Scientist: The target is a barstar family protein from Hymenobacter: MVVVIDARQITDHVSFHTVFAQAFGFPEFYGKNMEAWIDCMSYLDQSTARMTTVHCEAGSAVTLRLDYAADFLERLPMIFQDLIECSAFVNWRRAVNNMPGILILAYHN

The starting nanobody, numbered sequentially like the target, is: QVQLQESGGGLVQAGGSLRLSCAVSGITISNYLMYWYRQAPGKQRELVAIIITAGSIGYADSAKGRFTISRDNTKNTVYLQMDNLKPEDTAVYYCNALSLADNYWGQGTQVTVSS

The predicted pose of the binder on its target:
Amino acid sequence: MVVVIDARQITDHVSFHTVFAQAFGFPEFYGKNMEAWIDCMSYLDQSTARMTTVHCEAGSAVTLRLDYAADFLERLPMIFQDLIECSAFVNWRRAVNNMPGILILAYHN
Amino acid sequence: QVQLQESGGGLVQAGGSLRLSCAVSGITISNYLMYWYRQAPGKQRELVAIIITAGSIGYADSAKGRFTISRDNTKNTVYLQMDNLKPEDTAVYYCNALSLADNYWGQGTQVTVSS
Repeated sequence: MVVVIDARQITDHVSFHTVFAQAFGFPEFYGKNMEAWIDCMSYLDQSTARMTTVHCEAGSAVTLRLDYAADFLERLPMIFQDLIECSAFVNWRRAVNNMPGILILAYHN
Repeated sequence: QVQLQESGGGLVQAGGSLRLSCAVSGITISNYLMYWYRQAPGKQRELVAIIITAGSIGYADSAKGRFTISRDNTKNTVYLQMDNLKPEDTAVYYCNALSLADNYWGQGTQVTVSS
């Protein structure tokens, strides 16, 4: 499964969270912080957690294709770093629970 | 042994209030997604409220403005304050604790709202 993020739509922390909430269907109560992002993204293969409306099948992964990734990194290096670190943390949380990783980052310009 | 024990249900007149408690043992609730669900006879179980590990809180549309979820990590207890109760709130209310590895349910507590 591939979810495409147009990084040109990300201009600050608020828009980062809005773009991801729309792309994955985060709940109305989404707290717009990276801890909430981690919770939502950790359960992409578990629809009963009610953290997203976009799901993959159990045992599958979601490829995050970041379009205009070089532009994103140049404009917002700290937000880009947060995305990388928190994606890795999602996969690490799953690994310590003997579950396969769920996020694959792909960069596209 | 993990145990989720709901309490505080009962019979109440419409417009009244109840406070449900979910006392949890065997796990630390701050590491779990904590939910309240309800199920009326002949209906599917439905989400009422959630508090995620980060502390953000969500409500179903039917609960917004009337119900308040909270947790006390020192007592390892989750609460549901239900105000302005309506007959359509009549259901068995369940506490649920979910993590990546675990999915635990309580036995439920009956709430009956008379008109």

Colleague: Every structure and binding outcome here comes from computation, not experiment.

Scientist: Is predicted binding lower or higher after the nanobody's CDR3 mutations Leu98→Phe and Leu100→Val?

Colleague: Lower. Leu98 rests on the target's Ala49, while Leu100 lies against its Ser42, Tyr43, Arg93, Arg94 and Met99, with a backbone hydrogen bond to Tyr43. Valine may be too short to span that patch, but the variant has no reliable modelled placement. The starting design remains the template, the best so far, on which each round builds.

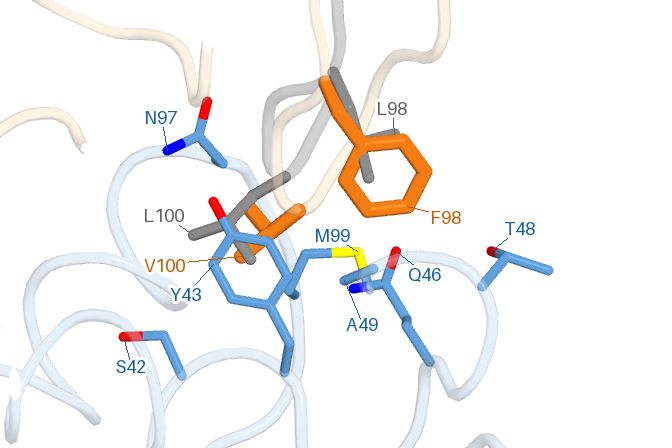
Leu98→Phe and Leu100→Val near the target's Tyr43, Ala49 and Met99, with old side chains gray, new ones orange and target residues blue. Each close-up shows one of several predicted models, with close polar atoms joined by dashes; the description keeps to bonds found in a majority of the models.

Scientist: Would I regret ordering Tyr35→Leu in CDR1 with Ile57→Leu in CDR2?

Colleague: Probably; predicted binding gets worse. The binder's Tyr35 sits against the target's Ala49 and hydrogen-bonds to its backbone, whereas Ile57 only grazes the target's Phe29. Leucine cannot supply that side-chain bond, a plausible cost, though the new arrangement is uncertain.

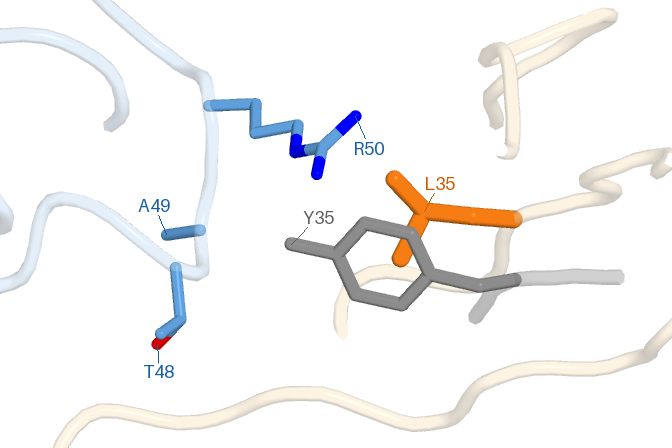
Tyr35→Leu beside the target's Thr48, Ala49 and Arg50.

Scientist: Does Ser56→Met in CDR2 strengthen the nanobody's hold?

Colleague: No, predicted binding stays roughly where it was. Serine just brushes the target's Phe29 and Gly31. Methionine could reach farther, but no dependable structure shows whether it does. The template is unchanged.

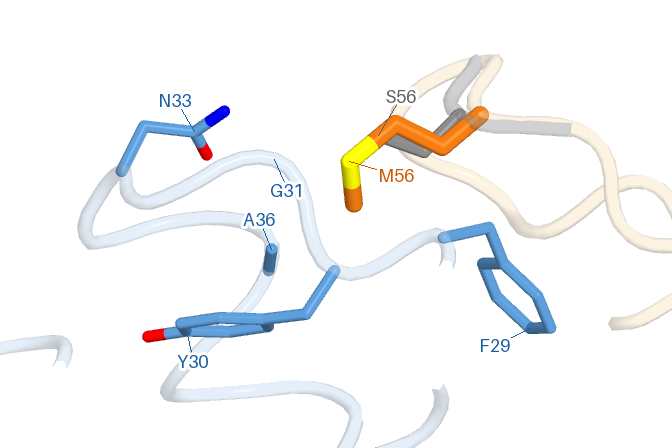
Ser56→Met near the target's Phe29, Tyr30, Gly31 and Ala36.

Scientist: Is binding lower or higher with Gly58→Asn in CDR2 and Ala101→Leu in CDR3?

Colleague: Lower, in the prediction. Both original residues are peripheral, Gly58 skimming the target's Phe29 and Ala101 its Asn97. Larger side chains might crowd these edges, but the variant's position is unresolved, so the contacts offer no explanation.

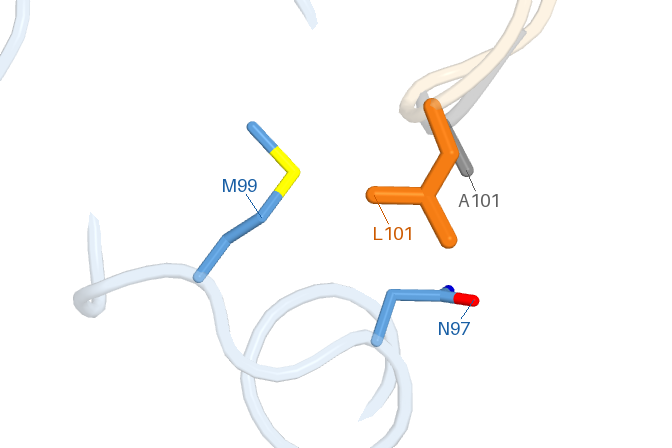
Ala101→Leu beside the target's Asn97 and Met99.

Scientist: Would I regret ordering Leu33→Val in CDR1, together with Ile50→Pro and Ser56→Gly?

Colleague: Probably; computed binding falls. Leu33 leans on the target's Tyr43 and Met51, and CDR2's Ile50 on its Phe29. Valine shortens one hydrophobic contact, proline could distort the backbone at the other, and glycine removes a marginal side chain. Without a trustworthy model, these remain guesses.

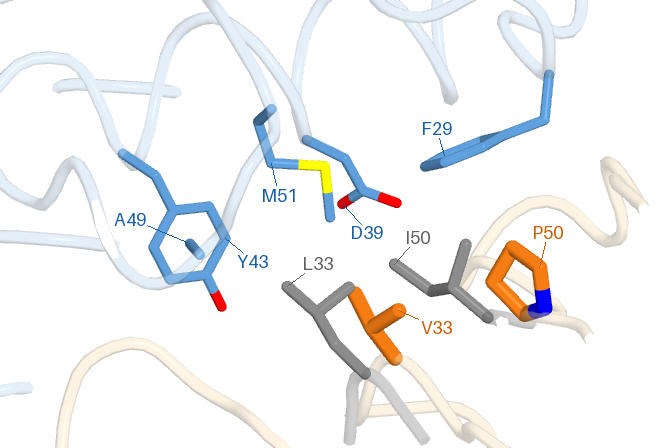
Leu33→Val and Ile50→Pro near the target's Phe29, Tyr43 and Met51.

Scientist: Do Leu33→Phe, Ser56→Met and Leu100→Tyr together strengthen the hold?

Colleague: Yes, they strengthen predicted binding, and this becomes the template. Phe33 keeps the target's Tyr43 and Met51 and adds its Asp39. Met56 now lies across the target's Phe29, Tyr30, Gly31 and Ala36. Tyr100 gives up the target's Ser42 but gains its Asn97 and a backbone hydrogen bond to its Gln46.

Larger side chains seem to cover these surfaces more fully. Ser56→Met was neutral alone, so any benefit from it may depend on its companions.

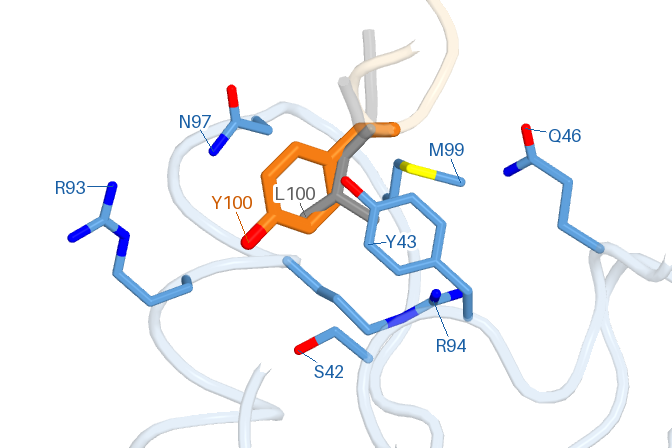
Leu100→Tyr among the target's Tyr43, Gln46, Arg93, Arg94, Asn97 and Met99.

Scientist: Is binding lower or higher after Phe33→Trp and Ile57→Asn?

Colleague: Much lower, by prediction. Phe33 fits against the target's Asp39, Tyr43 and Met51, where tryptophan's double ring may be too bulky. However, asparagine also replaces a hydrophobic residue near the target's Phe29, and no reliable structure helps separate the effects.

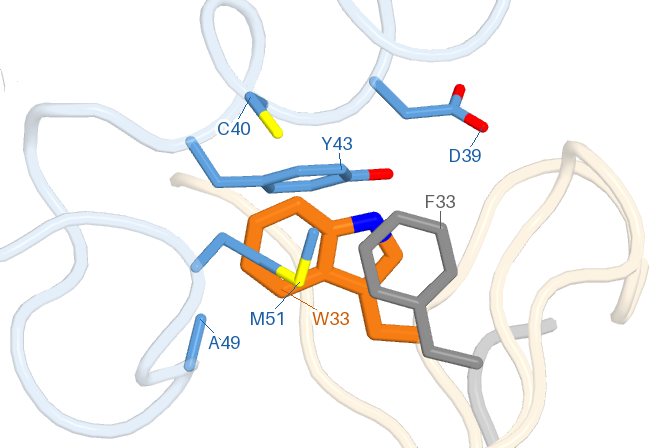
Phe33→Trp beside the target's Asp39, Tyr43 and Met51.

Scientist: Would I regret ordering Ser99→Leu in CDR3?

Colleague: No, it greatly improves predicted binding and joins the template. Serine grazes the target's Tyr43, and leucine only lightly touches its Tyr43 and Asn97. Next door, the binder's Tyr100 trades the target's Arg93 for Ser42. These small shifts don't explain so large a gain; perhaps leucine helps settle the loop.

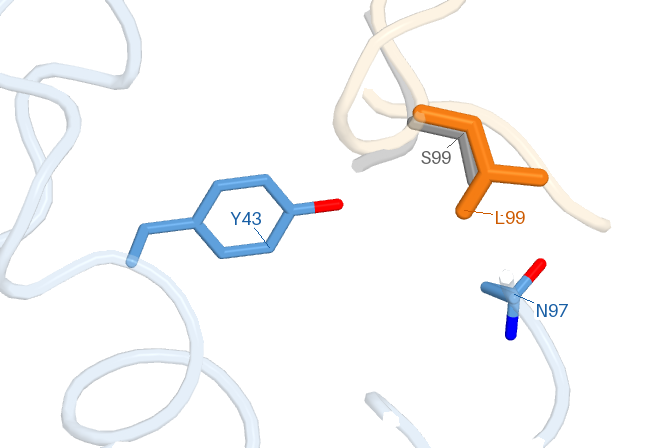
Ser99→Leu near the target's Tyr43 and Asn97.

Scientist: Do Ile50→Met and Ile52→Thr, both in CDR2, tighten the grip?

Colleague: Yes, the predicted gain is large, and both enter the template. Met50 keeps isoleucine's contact with the target's Phe29 and also reaches its Met51. Thr52 still touches that methionine and adds a hydrogen bond to the target's Asp39.

Nearby, the binder's Ala54 gains a backbone bond to Asp39 and contact with the target's Glu35, while Met56 picks up the target's Tyr30. The pair appears to combine fuller hydrophobic packing with better partners for the carboxylate, though neither mutation is tested alone.

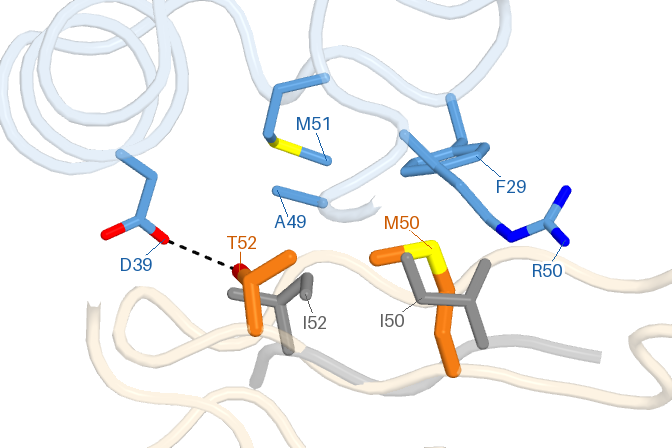
Ile50→Met and Ile52→Thr near the target's Phe29, Asp39 and Met51.

Scientist: Is binding lower or higher with Phe33→Tyr, Tyr35→Phe and Tyr100→Leu?

Colleague: Far lower, as computed, and the variant cannot be placed with confidence. It adds a hydroxyl where Phe33 meets the target's Asp39, Tyr43 and Met51, removes the hydroxyl that presumably bonds to the target's Ala49, and takes away the broad ring at 100. Any of these could contribute.

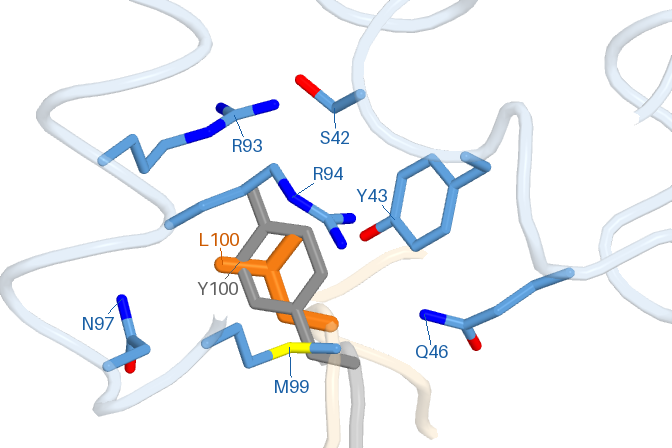
Tyr100→Leu among the target's Ser42, Tyr43, Arg94 and Asn97.

Scientist: Would I regret ordering Gly58→Leu with Tyr100→Leu?

Colleague: Probably; predicted binding gets much worse. Leu100 keeps both backbone bonds, to the target's Tyr43 and Gln46, but loses its Ser42 and Met99 while gaining Arg93. Leu58 presses on the target's Phe29, which the binder's Met50 no longer contacts. Packing also disappears between the binder's Tyr35 and the target's Ala49, and between Met56 and the target's Met51. Despite minor gains elsewhere, the added bulk may displace useful neighbours.

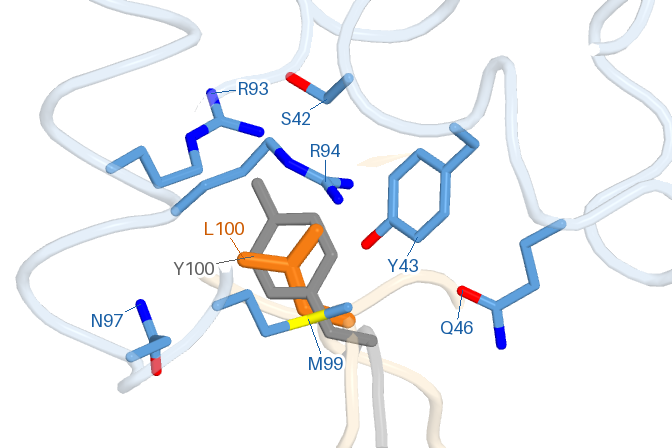
Tyr100→Leu near the target's Tyr43, Gln46, Arg93 and Met99.

Scientist: Do Phe33→His and Ile57→Thr strengthen the hold?

Colleague: No, modelled binding gets weaker. Histidine meets the same target residues, Asp39, Tyr43 and Met51, and threonine skims the target's Phe29 as isoleucine does. Elsewhere, Met56 loses the target's Met51, and Leu99 loses the target's Asn97, which it packs against in the current template. A smaller, more polar ring may suit this largely hydrophobic spot less well.

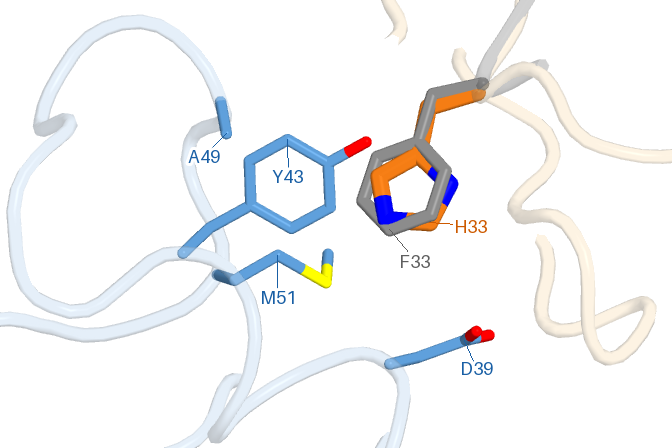
Phe33→His beside the target's Asp39, Tyr43 and Met51.

Scientist: Is binding lower or higher after Tyr35→Phe, Ile57→Val and Leu99→Ile?

Colleague: Much lower in the prediction, with no dependable structure. Phenylalanine lacks the hydroxyl to bond with the target's Ala49 backbone, valine trims a marginal contact, and isoleucine reshapes the side chain against the target's Asn97. Each replacement of the binder's Tyr35 accompanies a decline, suggesting that its bond matters, but other mutations are always present.

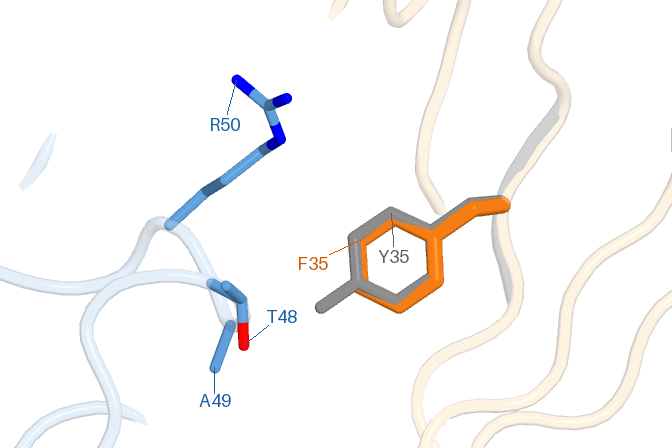
Tyr35→Phe near the target's Thr48, Ala49 and Arg50, with the variant laid onto the template's pose.

Scientist: Would I regret ordering Phe33→Ala, Thr53→Arg and Tyr100→His?

Colleague: Probably; computed binding drops sharply. Ala33 hardly reaches the target's Tyr43 and Met51, and His100 loses its Ser42 and Tyr43, including the backbone bond to the latter. In CDR2, Arg53 replaces threonine's backbone bond to the target's Asp39 with salt bridges to its Glu35 and Asp39, but approaches its positively charged Arg93. Those bridges, and new bonding from Leu98 to the target's Tyr43, apparently cannot offset the losses.

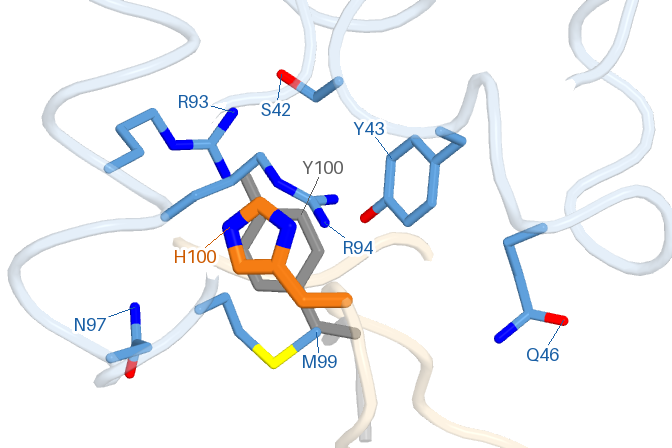
Tyr100→His among the target's Tyr43, Gln46, Arg94, Asn97 and Met99.

Scientist: Do Met50→Glu, Ala54→Arg and Tyr100→Asp strengthen the hold?

Colleague: No, predicted binding gets far weaker. Glutamate brings charge to a position facing the target's hydrophobic Phe29 and Met51, arginine adds bulk beside its Glu35 and Asp39, and aspartate removes the ring spanning its Tyr43 and Arg94. Burying charges costs favorable interactions with water, a possible cause, although the variant's placement is uncertain.

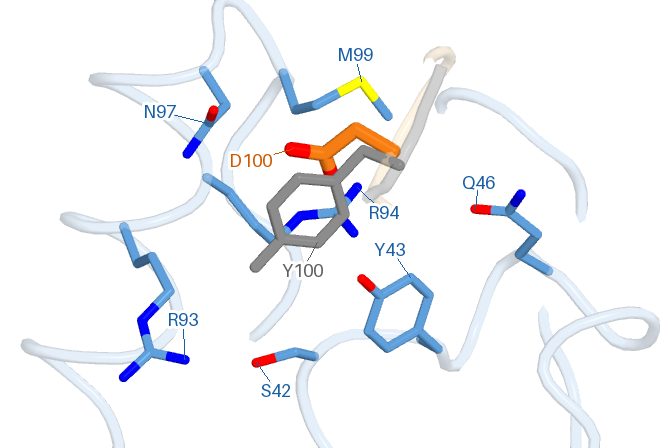
Tyr100→Asp near the target's Tyr43, Arg93 and Arg94, with the variant laid onto the template's pose.

Scientist: Is binding lower or higher with Ala54→Ser, Met56→Ser and Tyr100→Leu?

Colleague: The prediction is far lower. Ser54 and the neighbouring Thr53 each add a hydrogen bond to the target's Asp39. But Ser56 retains only the target's Phe29, losing Tyr30, Gly31, Ala36 and Met51. Leu100 gains the target's Arg93 while losing Ser42, Met99 and the backbone bond to Gln46. Extra polar bonds seem a poor exchange for that coverage.

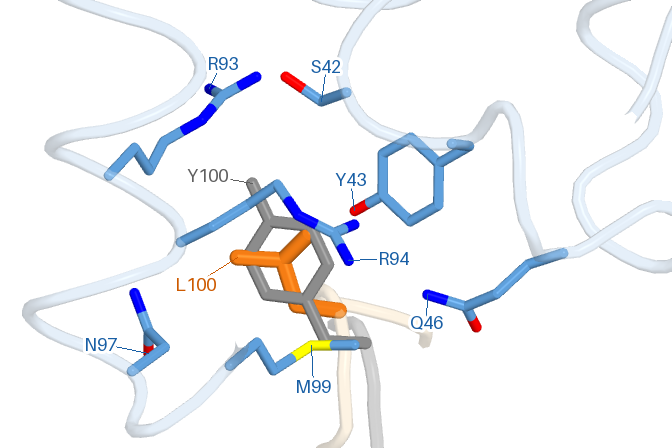
Tyr100→Leu beside the target's Ser42, Gln46, Arg93 and Met99.

Scientist: Would I regret ordering Phe33→Leu with Ala101→Gly?

Colleague: Probably; expected binding gets worse. Leu33 keeps the target's Tyr43 and gains Ala49 but lets go of Asp39 and Met51. Gly101, like alanine, just brushes the target's Met99. Thr53 gains a bond to the target's Asp39, but the binder's Met56, Leu98 and Leu99 each lose a contact. The missing ring is the likelier cause, though glycine could also loosen the loop.

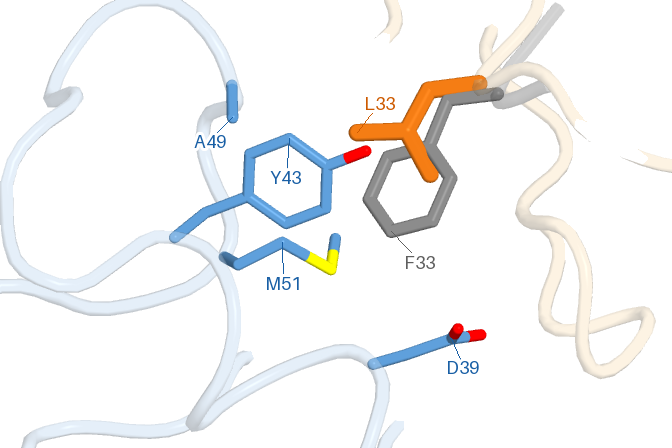
Phe33→Leu near the target's Asp39, Tyr43, Ala49 and Met51.

Scientist: Does Phe33→Ala alone strengthen the hold?

Colleague: No, predicted binding gets much weaker. Phenylalanine's contacts with the target's Asp39, Tyr43 and Met51 shrink to a faint touch on Met51. Met56 also loses the target's Met51, Leu99 its Asn97, and Tyr100 the backbone bond to its Tyr43. This single mutation shows that position 33 matters in the model, perhaps because its ring helps seat both neighbouring loops.

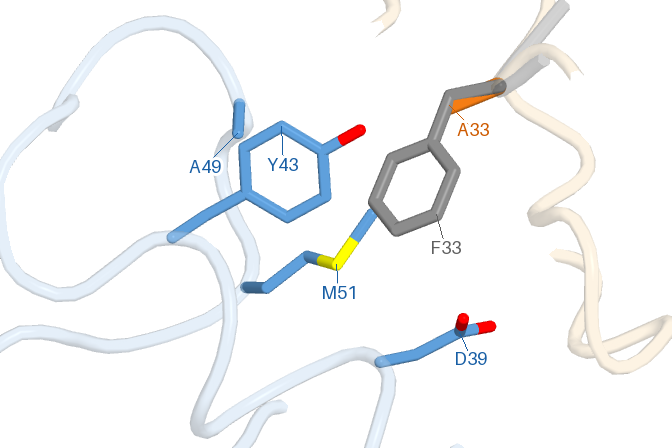
Phe33→Ala beside the target's Asp39, Tyr43 and Met51.

Scientist: Which design is best overall?

Colleague: The template carrying Leu33→Phe, Ile50→Met, Ile52→Thr, Ser56→Met, Ser99→Leu and Leu100→Tyr. It is predicted to bind far better than the starting nanobody, with a confidently modelled interface.

Its sequence is: QVQLQESGGGLVQAGGSLRLSCAVSGITISNYFMYWYRQAPGKQRELVAMITTAGMIGYADSAKGRFTISRDNTKNTVYLQMDNLKPEDTAVYYCNALLYADNYWGQGTQVTVSS

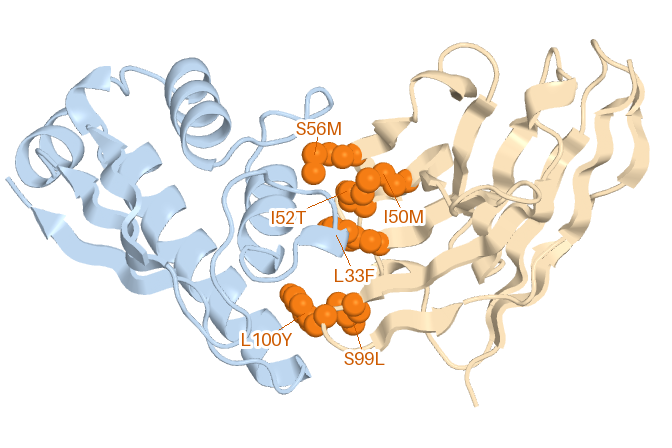
The final complex, with the target pale blue, the binder pale orange and side chains that differ from the start as orange spheres.

Scientist: So what does this target want from a binder?

Colleague: The predictions favor broad hydrophobic coverage with well-placed hydrogen bonds. The clearest single-mutation evidence supports phenylalanine at binder position 33, against the target's Asp39, Tyr43 and Met51, and leucine at 99, near its Asn97.

Combined mutations support tyrosine at 100, spanning the target's Tyr43, Arg94 and Met99, and tyrosine at 35, bonding to its Ala49 backbone. They also favor flexible methionines at 50 and 56 around the target's Phe29 and Met51, and small residues at 52 to 54 offering hydrogen bonds to its Asp39. The framework's Tyr37 and Leu47 meet the target's Arg50, and Lys64 pairs with its Glu28, but their importance is untested.

With the caution that most come from grouped mutations, the things to avoid are shrinking or enlarging Phe33, replacing the binder's Tyr35 or Tyr100, adding bulk at 58, and trading hydrophobic packing for charges or extra polar bonds.